# Designing a minibinder against ribonuclease VapC

An arginine on a helix of ribonuclease VapC lies where the loop and first helix of a 72-residue minibinder both meet the target. None of these binders has been made or assayed, so all structures and outcomes are computed.

Target sequence: MPRALIDTTVLFAAVYRRDSSHEAALPILKGTDRGSLPEAVVLDYVLAETLNGLTTHAGHNAAVDLLDRIEENSCFHIDSLNADAFATGKALFRQHEPLSFVDSCIIAYMQTEGLGYLYAFDDDFDAIEDVYRLDTATNPYDPN

Starting binder: HNPEEDIDPTVFSGGNPVDQARYLVRQLRRALAGADVSELMRALPDEEADAFARREGIEATLESYEAWLARQ

Backbone model:
């Protein structure tokens, strides 16, 4: 199945109504849930940031509910870095000042798994070779 | 103000009905985990669960729900 990563800014904003990017993010996750977009990989670091943010802004029950939703949804896949990918993530973080550590781990995961597409609102990813950032509900495997 | 009202309920509402049913079974299990309601759960008629699954086309979810009940 074709896959793409989802960044924290998209995942959190889609779920949390008061996020300024909610209107832009919601169609992306609805498209994933409906199968019109690629199956989403949610890196464990992205999940951690998202659940911690929901706990702060909407409470523990809301965060647990999102975790349950993702775990029970066949269009979403939680994954983590293996040791080689984590080493790559650390190297990328040392080399690229604008990238957070989580951003560097996303790129490392993409390089290791051979994935090119990422739903994210942070344009700092645009500087990274072979990362094709999407900020709308467009399926890069079937753009029509 | 209940902060949970800030969550958009429609994010996961349009997808695969088996996924939705699995989520609902998990929610039911969690709601009952902190209480001794096993007698009430045994009083729920299997016919109502069967009728829901047939109407929504979720037979696999019904089987998962029945397995969950058996473990309670």
């Amino acid at each position: 199945m074709p896959r793409a990563l989802i960044d924290t800014t998209v995942l959190f904003a889609a779920v949390y109504r008061r996020d300024s990017s909610h209107e832009a993010a919601l169609p992306i996750l609805k498209g994933t849930d409906r199968g019109s977009l690629p199956e989403a990989v949610v890196l464990d670091y992205v999940l951690a940031e998202t659940l911690n943010g929901l706990t702060t802004h909407a409470g523990h029950n809301a965060a647990v509910d999102l975790l349950d939703r993702i775990e029970e949804n066949s269009c979403f896949h939680i994954d983590s870095l293996n040791a080689d990918a984590f080493a790559t993530g650390k190297a990328l973080f040392r080399q690229h000042e604008p990238l957070s550590f989580v951003d560097s781990c996303i790129i490392a995961y993409m390089q290791t798994e051979g994935l090119g597409y990422l739903y994210a609102f942070d344009d700092d990813f645009d500087a990274i070779e072979d990362v094709y950032r999407l900020d709308t509900a467009t399926n890069p495997y079937d753009p029509n | 103000h209940n902060p949970e009202e800030d969550i958009d309920p429609t994010v996961f509402s349009g997808g695969n009905p088996v996924d939705q049913a699995r989520y609902l079974v998990r929610q039911l299990r969690r709601a009952l985990a902190g209480a001794d309601v096993s007698e009430l759960m045994r009083a729920l008629p299997d016919e109502e669960a069967d009728a829901f699954a047939r109407r929504e086309g979720i037979e696999a979810t019904l089987e998962s729900y029945e397995a969950w009940l058996a473990r309670q």

That arginine, R69, touches the binder's F12, Q20 and Y23. Each round makes replacements in the binder that is best so far, called the reference.

## The N-terminal loop and first helix

What do D6Q and D8T do in the loop? Predicted binding is weaker. In the reference, D6 forms a salt bridge with target R18, and D8 hydrogen-bonds to target H22. The variant cannot be placed reliably, so losing these interactions is only a possible cause.

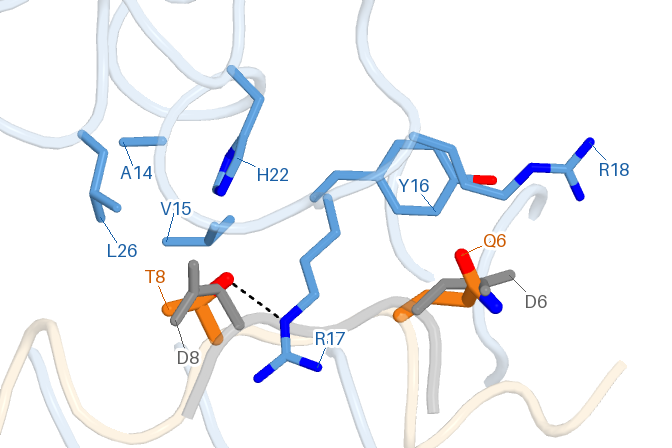
D6Q and D8T, with old side chains gray, new ones orange, and target residues including R18 and H22 blue. These views use one predicted model apiece and draw its polar contacts as dashes; the text follows the consensus of the predictions, so the two can differ.

How does E4Q in the loop fare with D19Y in helix 1? The pair is predicted to be deleterious. E4 originally hydrogen-bonds to target N61, and D19 to target S74. Tyrosine may be too bulky there, but the variant's position is uncertain.

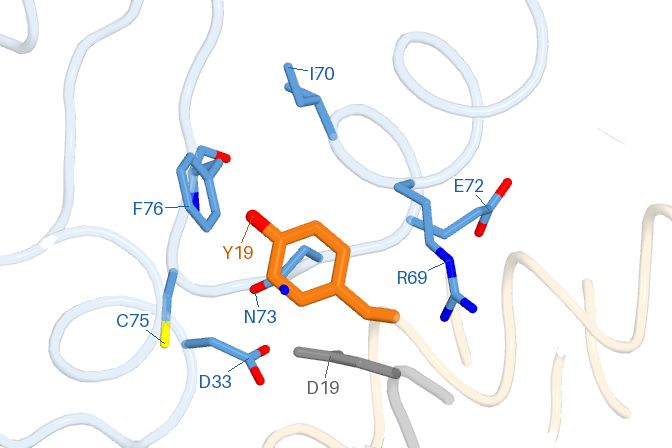
D19Y laid onto the earlier design's pose, near target E72, N73 and F76.

What about P3V alone? It is predicted to weaken binding. P3 rests against target A58, and its ring may stiffen the loop, though the valine variant yields no dependable arrangement to check this against.

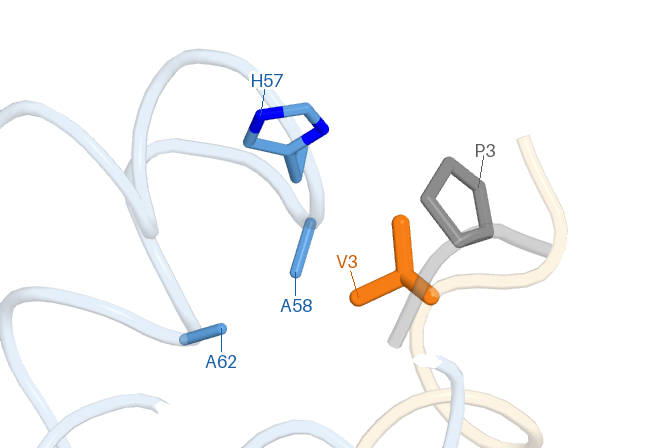
P3V beside target H57, A58 and A62.

## The loop and the later helices

What follows from G14D in the loop, with E39H and L40A in helix 2? Predicted binding is much stronger, and this becomes the reference. D14 keeps glycine's backbone hydrogen bond to target D33 and adds salt bridges to K30 and R34. Neither E39 nor L40 has a steady partner, whereas H39 lies against target D65 and A40 grazes it. Charge pairing probably helps, as may removing an acid near D65, but the three replacements share the credit.

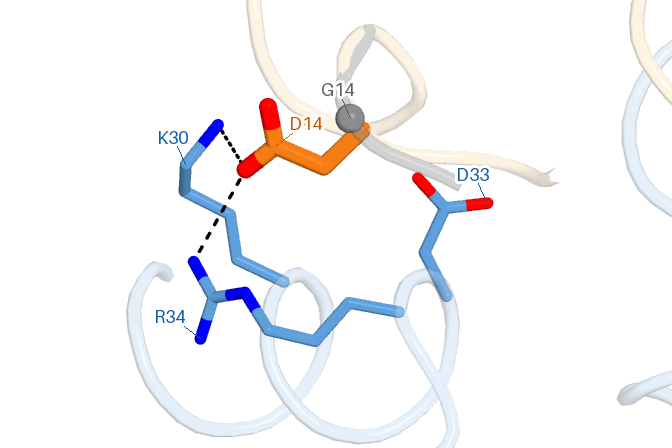
G14D with target K30, D33 and R34.

How do the loop replacements D14Y and D36N compare? They are predicted to be very damaging. Tyrosine retains the backbone bond to target D33 but has no charge for K30 and R34. N36 also loses the hydrogen bond that D36 makes to target N61.

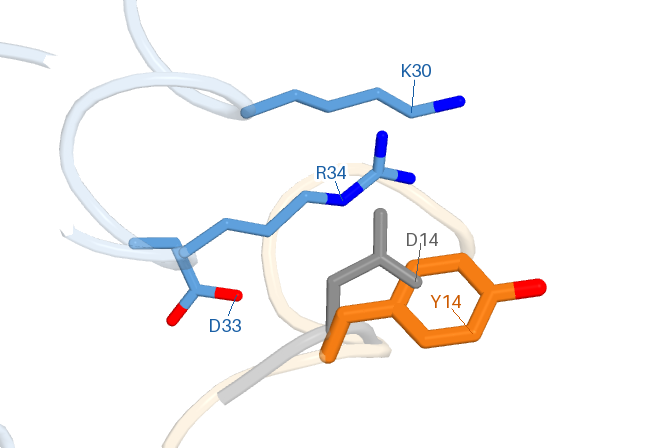
D14Y with target K30, D33 and R34.

What happens with I7V in the loop and D50E in helix 3? Predicted binding is stronger, and both are carried forward. I7 nestles against target V15, A58 and A62, which the smaller valine only brushes. Position 50 has no lasting contact either way, so the contacts leave the gain unexplained.

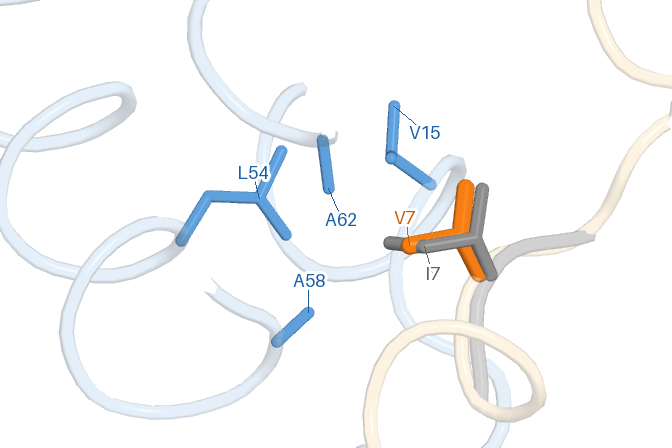
I7V among target V15, L54, A58 and A62.

Does A43S in helix 2 make a difference? It is predicted to be beneficial and joins the reference. Alanine scarcely reaches target R69, while serine hydrogen-bonds to it. The added hydroxyl, an acceptor for arginine, is the likely reason.

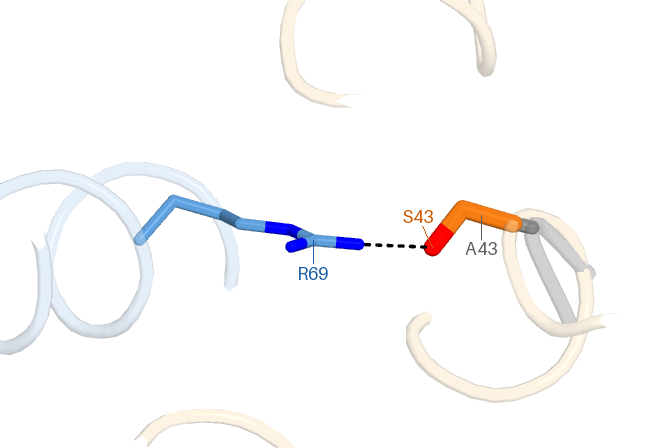
A43S beside target R69.

What if D14G, H39E and A40L restore the starting residues? Predicted binding is much weaker. The salt bridges to target K30 and R34 vanish, along with histidine's packing against N61, A62 and D65 and alanine's light touch on D65. This mirrors the earlier gain.

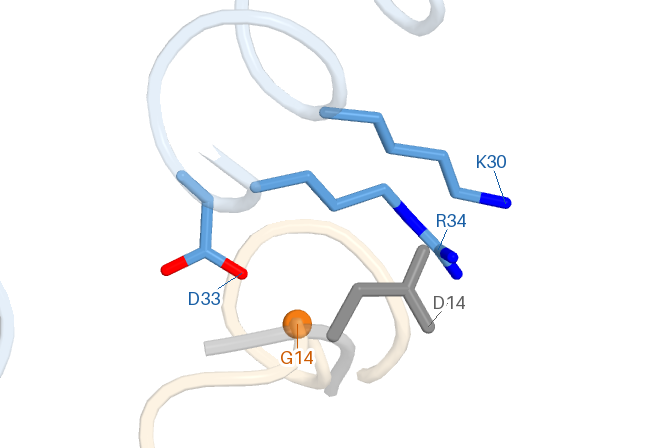
D14G with target K30, D33 and R34.

## Contacts with the target's loops

What comes of D6P in the loop and R22N in helix 1? Together they are predicted to weaken binding. P6 preserves aspartate's contacts with target Y16, R17 and R18 and also reaches A58. N22 still touches target E72 but lacks arginine's salt bridge, a plausible cost. Binder P3 also leaves A58.

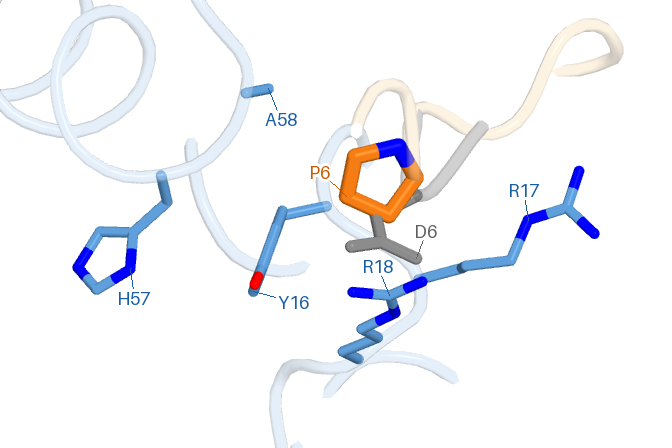
D6P near target Y16, R17, R18 and A58.

How does D19S fare by itself in helix 1? It is predicted to be strongly deleterious. Serine keeps contact with target N73 and the hydrogen bond to the S74 backbone, but loses aspartate's packing and further hydrogen bond with S74. Binder T10 and S13 also let go of target K30. Aspartate's reach and charge may help seat both helix and loop.

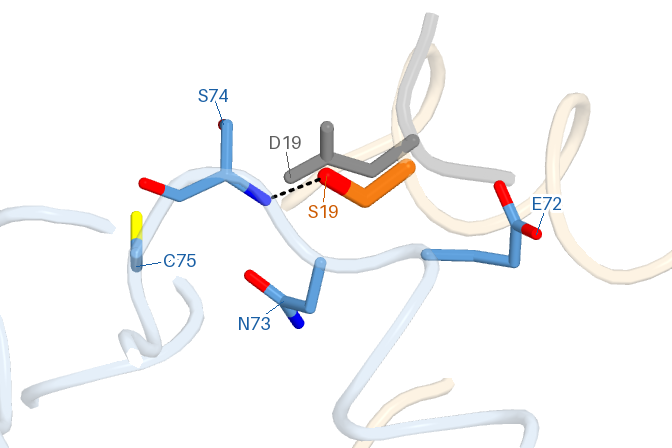
D19S beside target N73 and S74.

## Around the target's K30, D33 and R34

What do F12K and G15K in the loop do alongside H39L in helix 2? Predicted binding is far weaker. F12 fits against target D33, L66, R69 and F76, while K12 makes only a backbone bond to D33. K15 loses glycine's bond to D33, and L39 reduces histidine's packing to a brush with target D65. Lysine probably suits the partly nonpolar patch poorly, though no replacement is isolated.

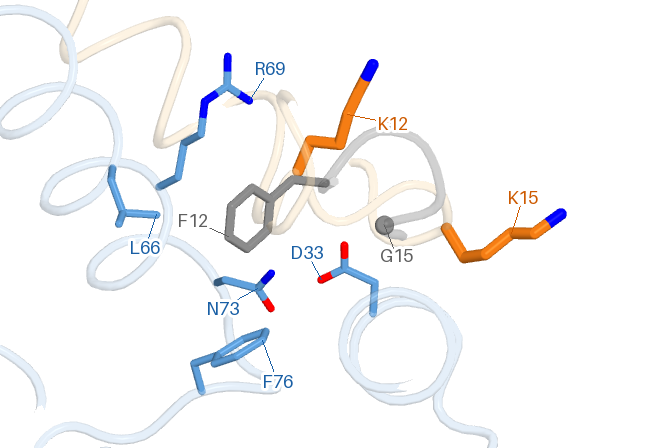
F12K and G15K near target D33, L66, R69 and F76.

And the loop pair E4F and D14E? It is predicted to be damaging. E14 still forms salt bridges with target K30 and R34, but binder S13 loses its bond to K30. F4 gives up glutamate's faint contact with target A58 and N61. Either the longer acid or the phenylalanine could be responsible.

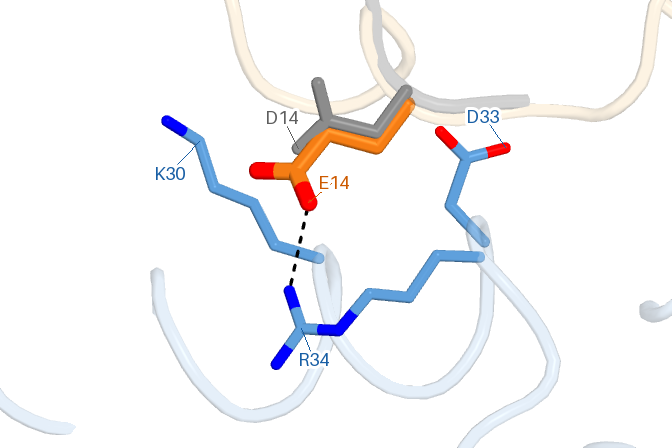
D14E with target K30, D33 and R34.

What does D14G do alone? It is predicted to weaken binding greatly. The backbone bond to target D33 survives, but the salt bridges go, as do the bonds from binder T10 and S13 to K30. This isolates the aspartate's contribution and suggests that it also organizes the neighbouring loop.

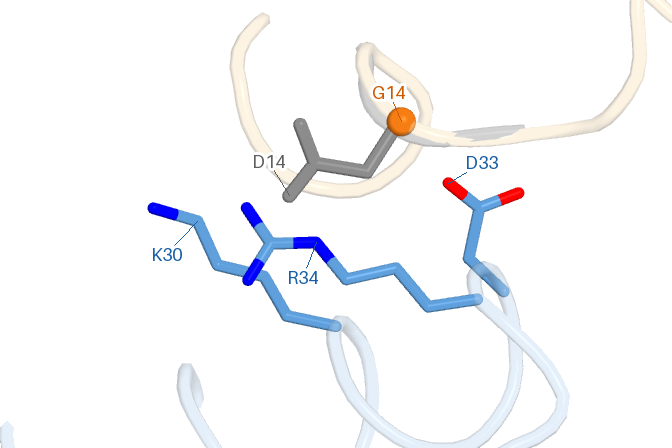
D14G beside target K30, D33 and R34.

How do adjacent lysines, D14K and G15K, behave? Predicted binding falls sharply. K14 touches target D33 but cannot pair with K30 and R34, which probably repel it. K15 again lacks glycine's backbone bond to D33.

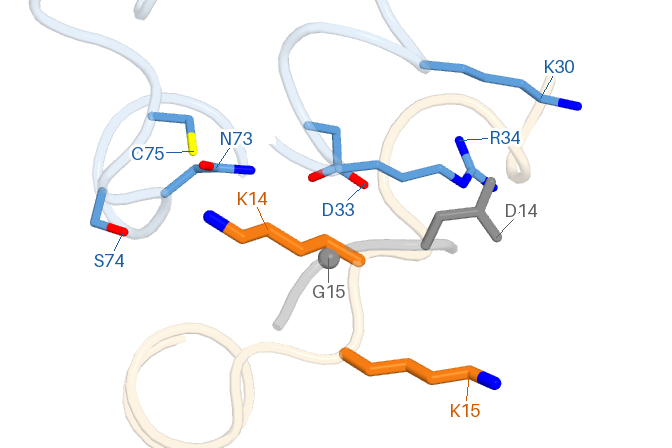
D14K and G15K near target K30, D33, R34 and N73.

## Across the loop and helices

What results from D14P in the loop, D19N in helix 1 and H39I in helix 2? The combination is predicted to be highly deleterious. P14 loses the salt bridges and the bond to target D33, consistent with proline having neither charge nor an amide hydrogen. I39 loses histidine's packing. N19 retains the hydrogen bonds to target S74 and adds others to D33 and N73, so asparagine itself may not be at fault.

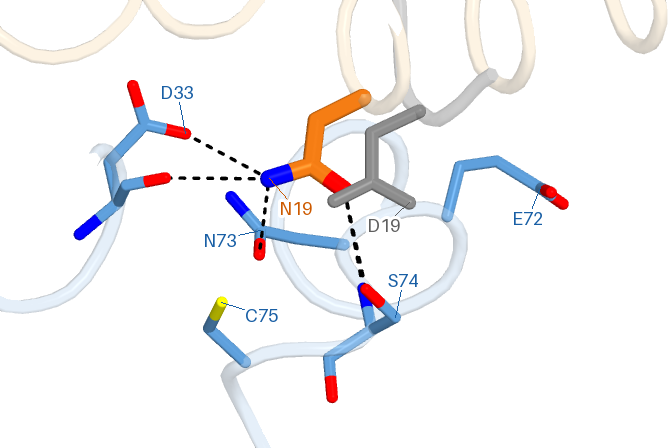
D19N with target D33, N73 and S74.

What about E5Q and D8M in the loop, with Q20Y in helix 1? Predicted binding is much weaker. Q5 and M8 preserve the backbone bonds to target R17 and V15, respectively. However, M8 loses aspartate's hydrogen bond to H22 and contact with L26, and Y20 loses glutamine's bond to R69. These missing polar interactions may explain the drop.

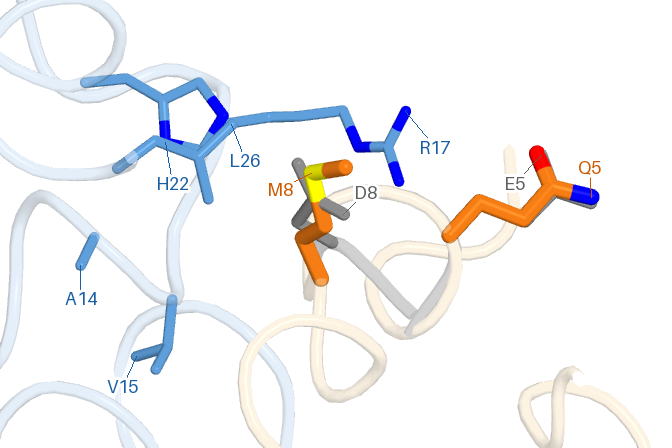
D8M and E5Q near target V15, R17, H22 and L26.

## The whole interface

The best design carries I7V, G14D, E39H, L40A, A43S and D50E. Its interface is modelled with confidence, and its predicted binding is much stronger than the starting binder's.

Final binder: HNPEEDVDPTVFSDGNPVDQARYLVRQLRRALAGADVSHAMRSLPDEEAEAFARREGIEATLESYEAWLARQ

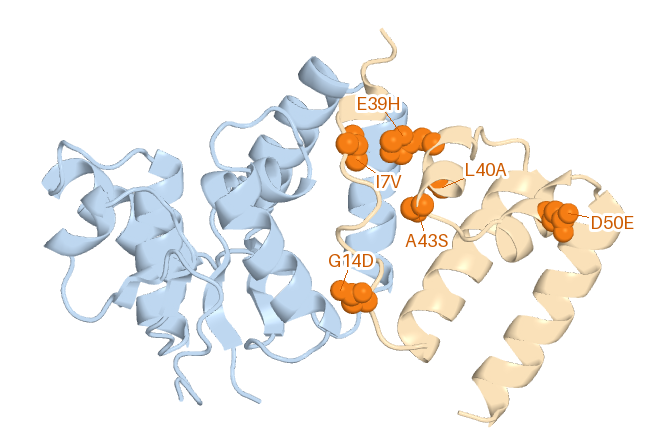
The final complex, with the target pale blue, the binder pale orange and side chains that differ from the start as orange spheres.

In the binder's loop, the predictions favor aspartate at 14, facing target K30 and R34, and proline at 3. They also support D8, aromatic F12 and small G15, though only through combined replacements.

In helix 1, they favor aspartate at 19 against target S74. The best model also keeps Q20 and Y23 on target R69, and arginines at 22, 26 and 30 facing the acidic patch of D68, E71 and E72. In helix 2, they favor serine at 43 for R69 and, less certainly, histidine at 39 with alanine at 40 near D65.

The predictions argue against removing or reversing the charge at 14, shortening 19 to serine, putting lysines at 12 and 15, or trading the hydrogen-bonding side chains at 8 and 20 for bulkier, less polar ones.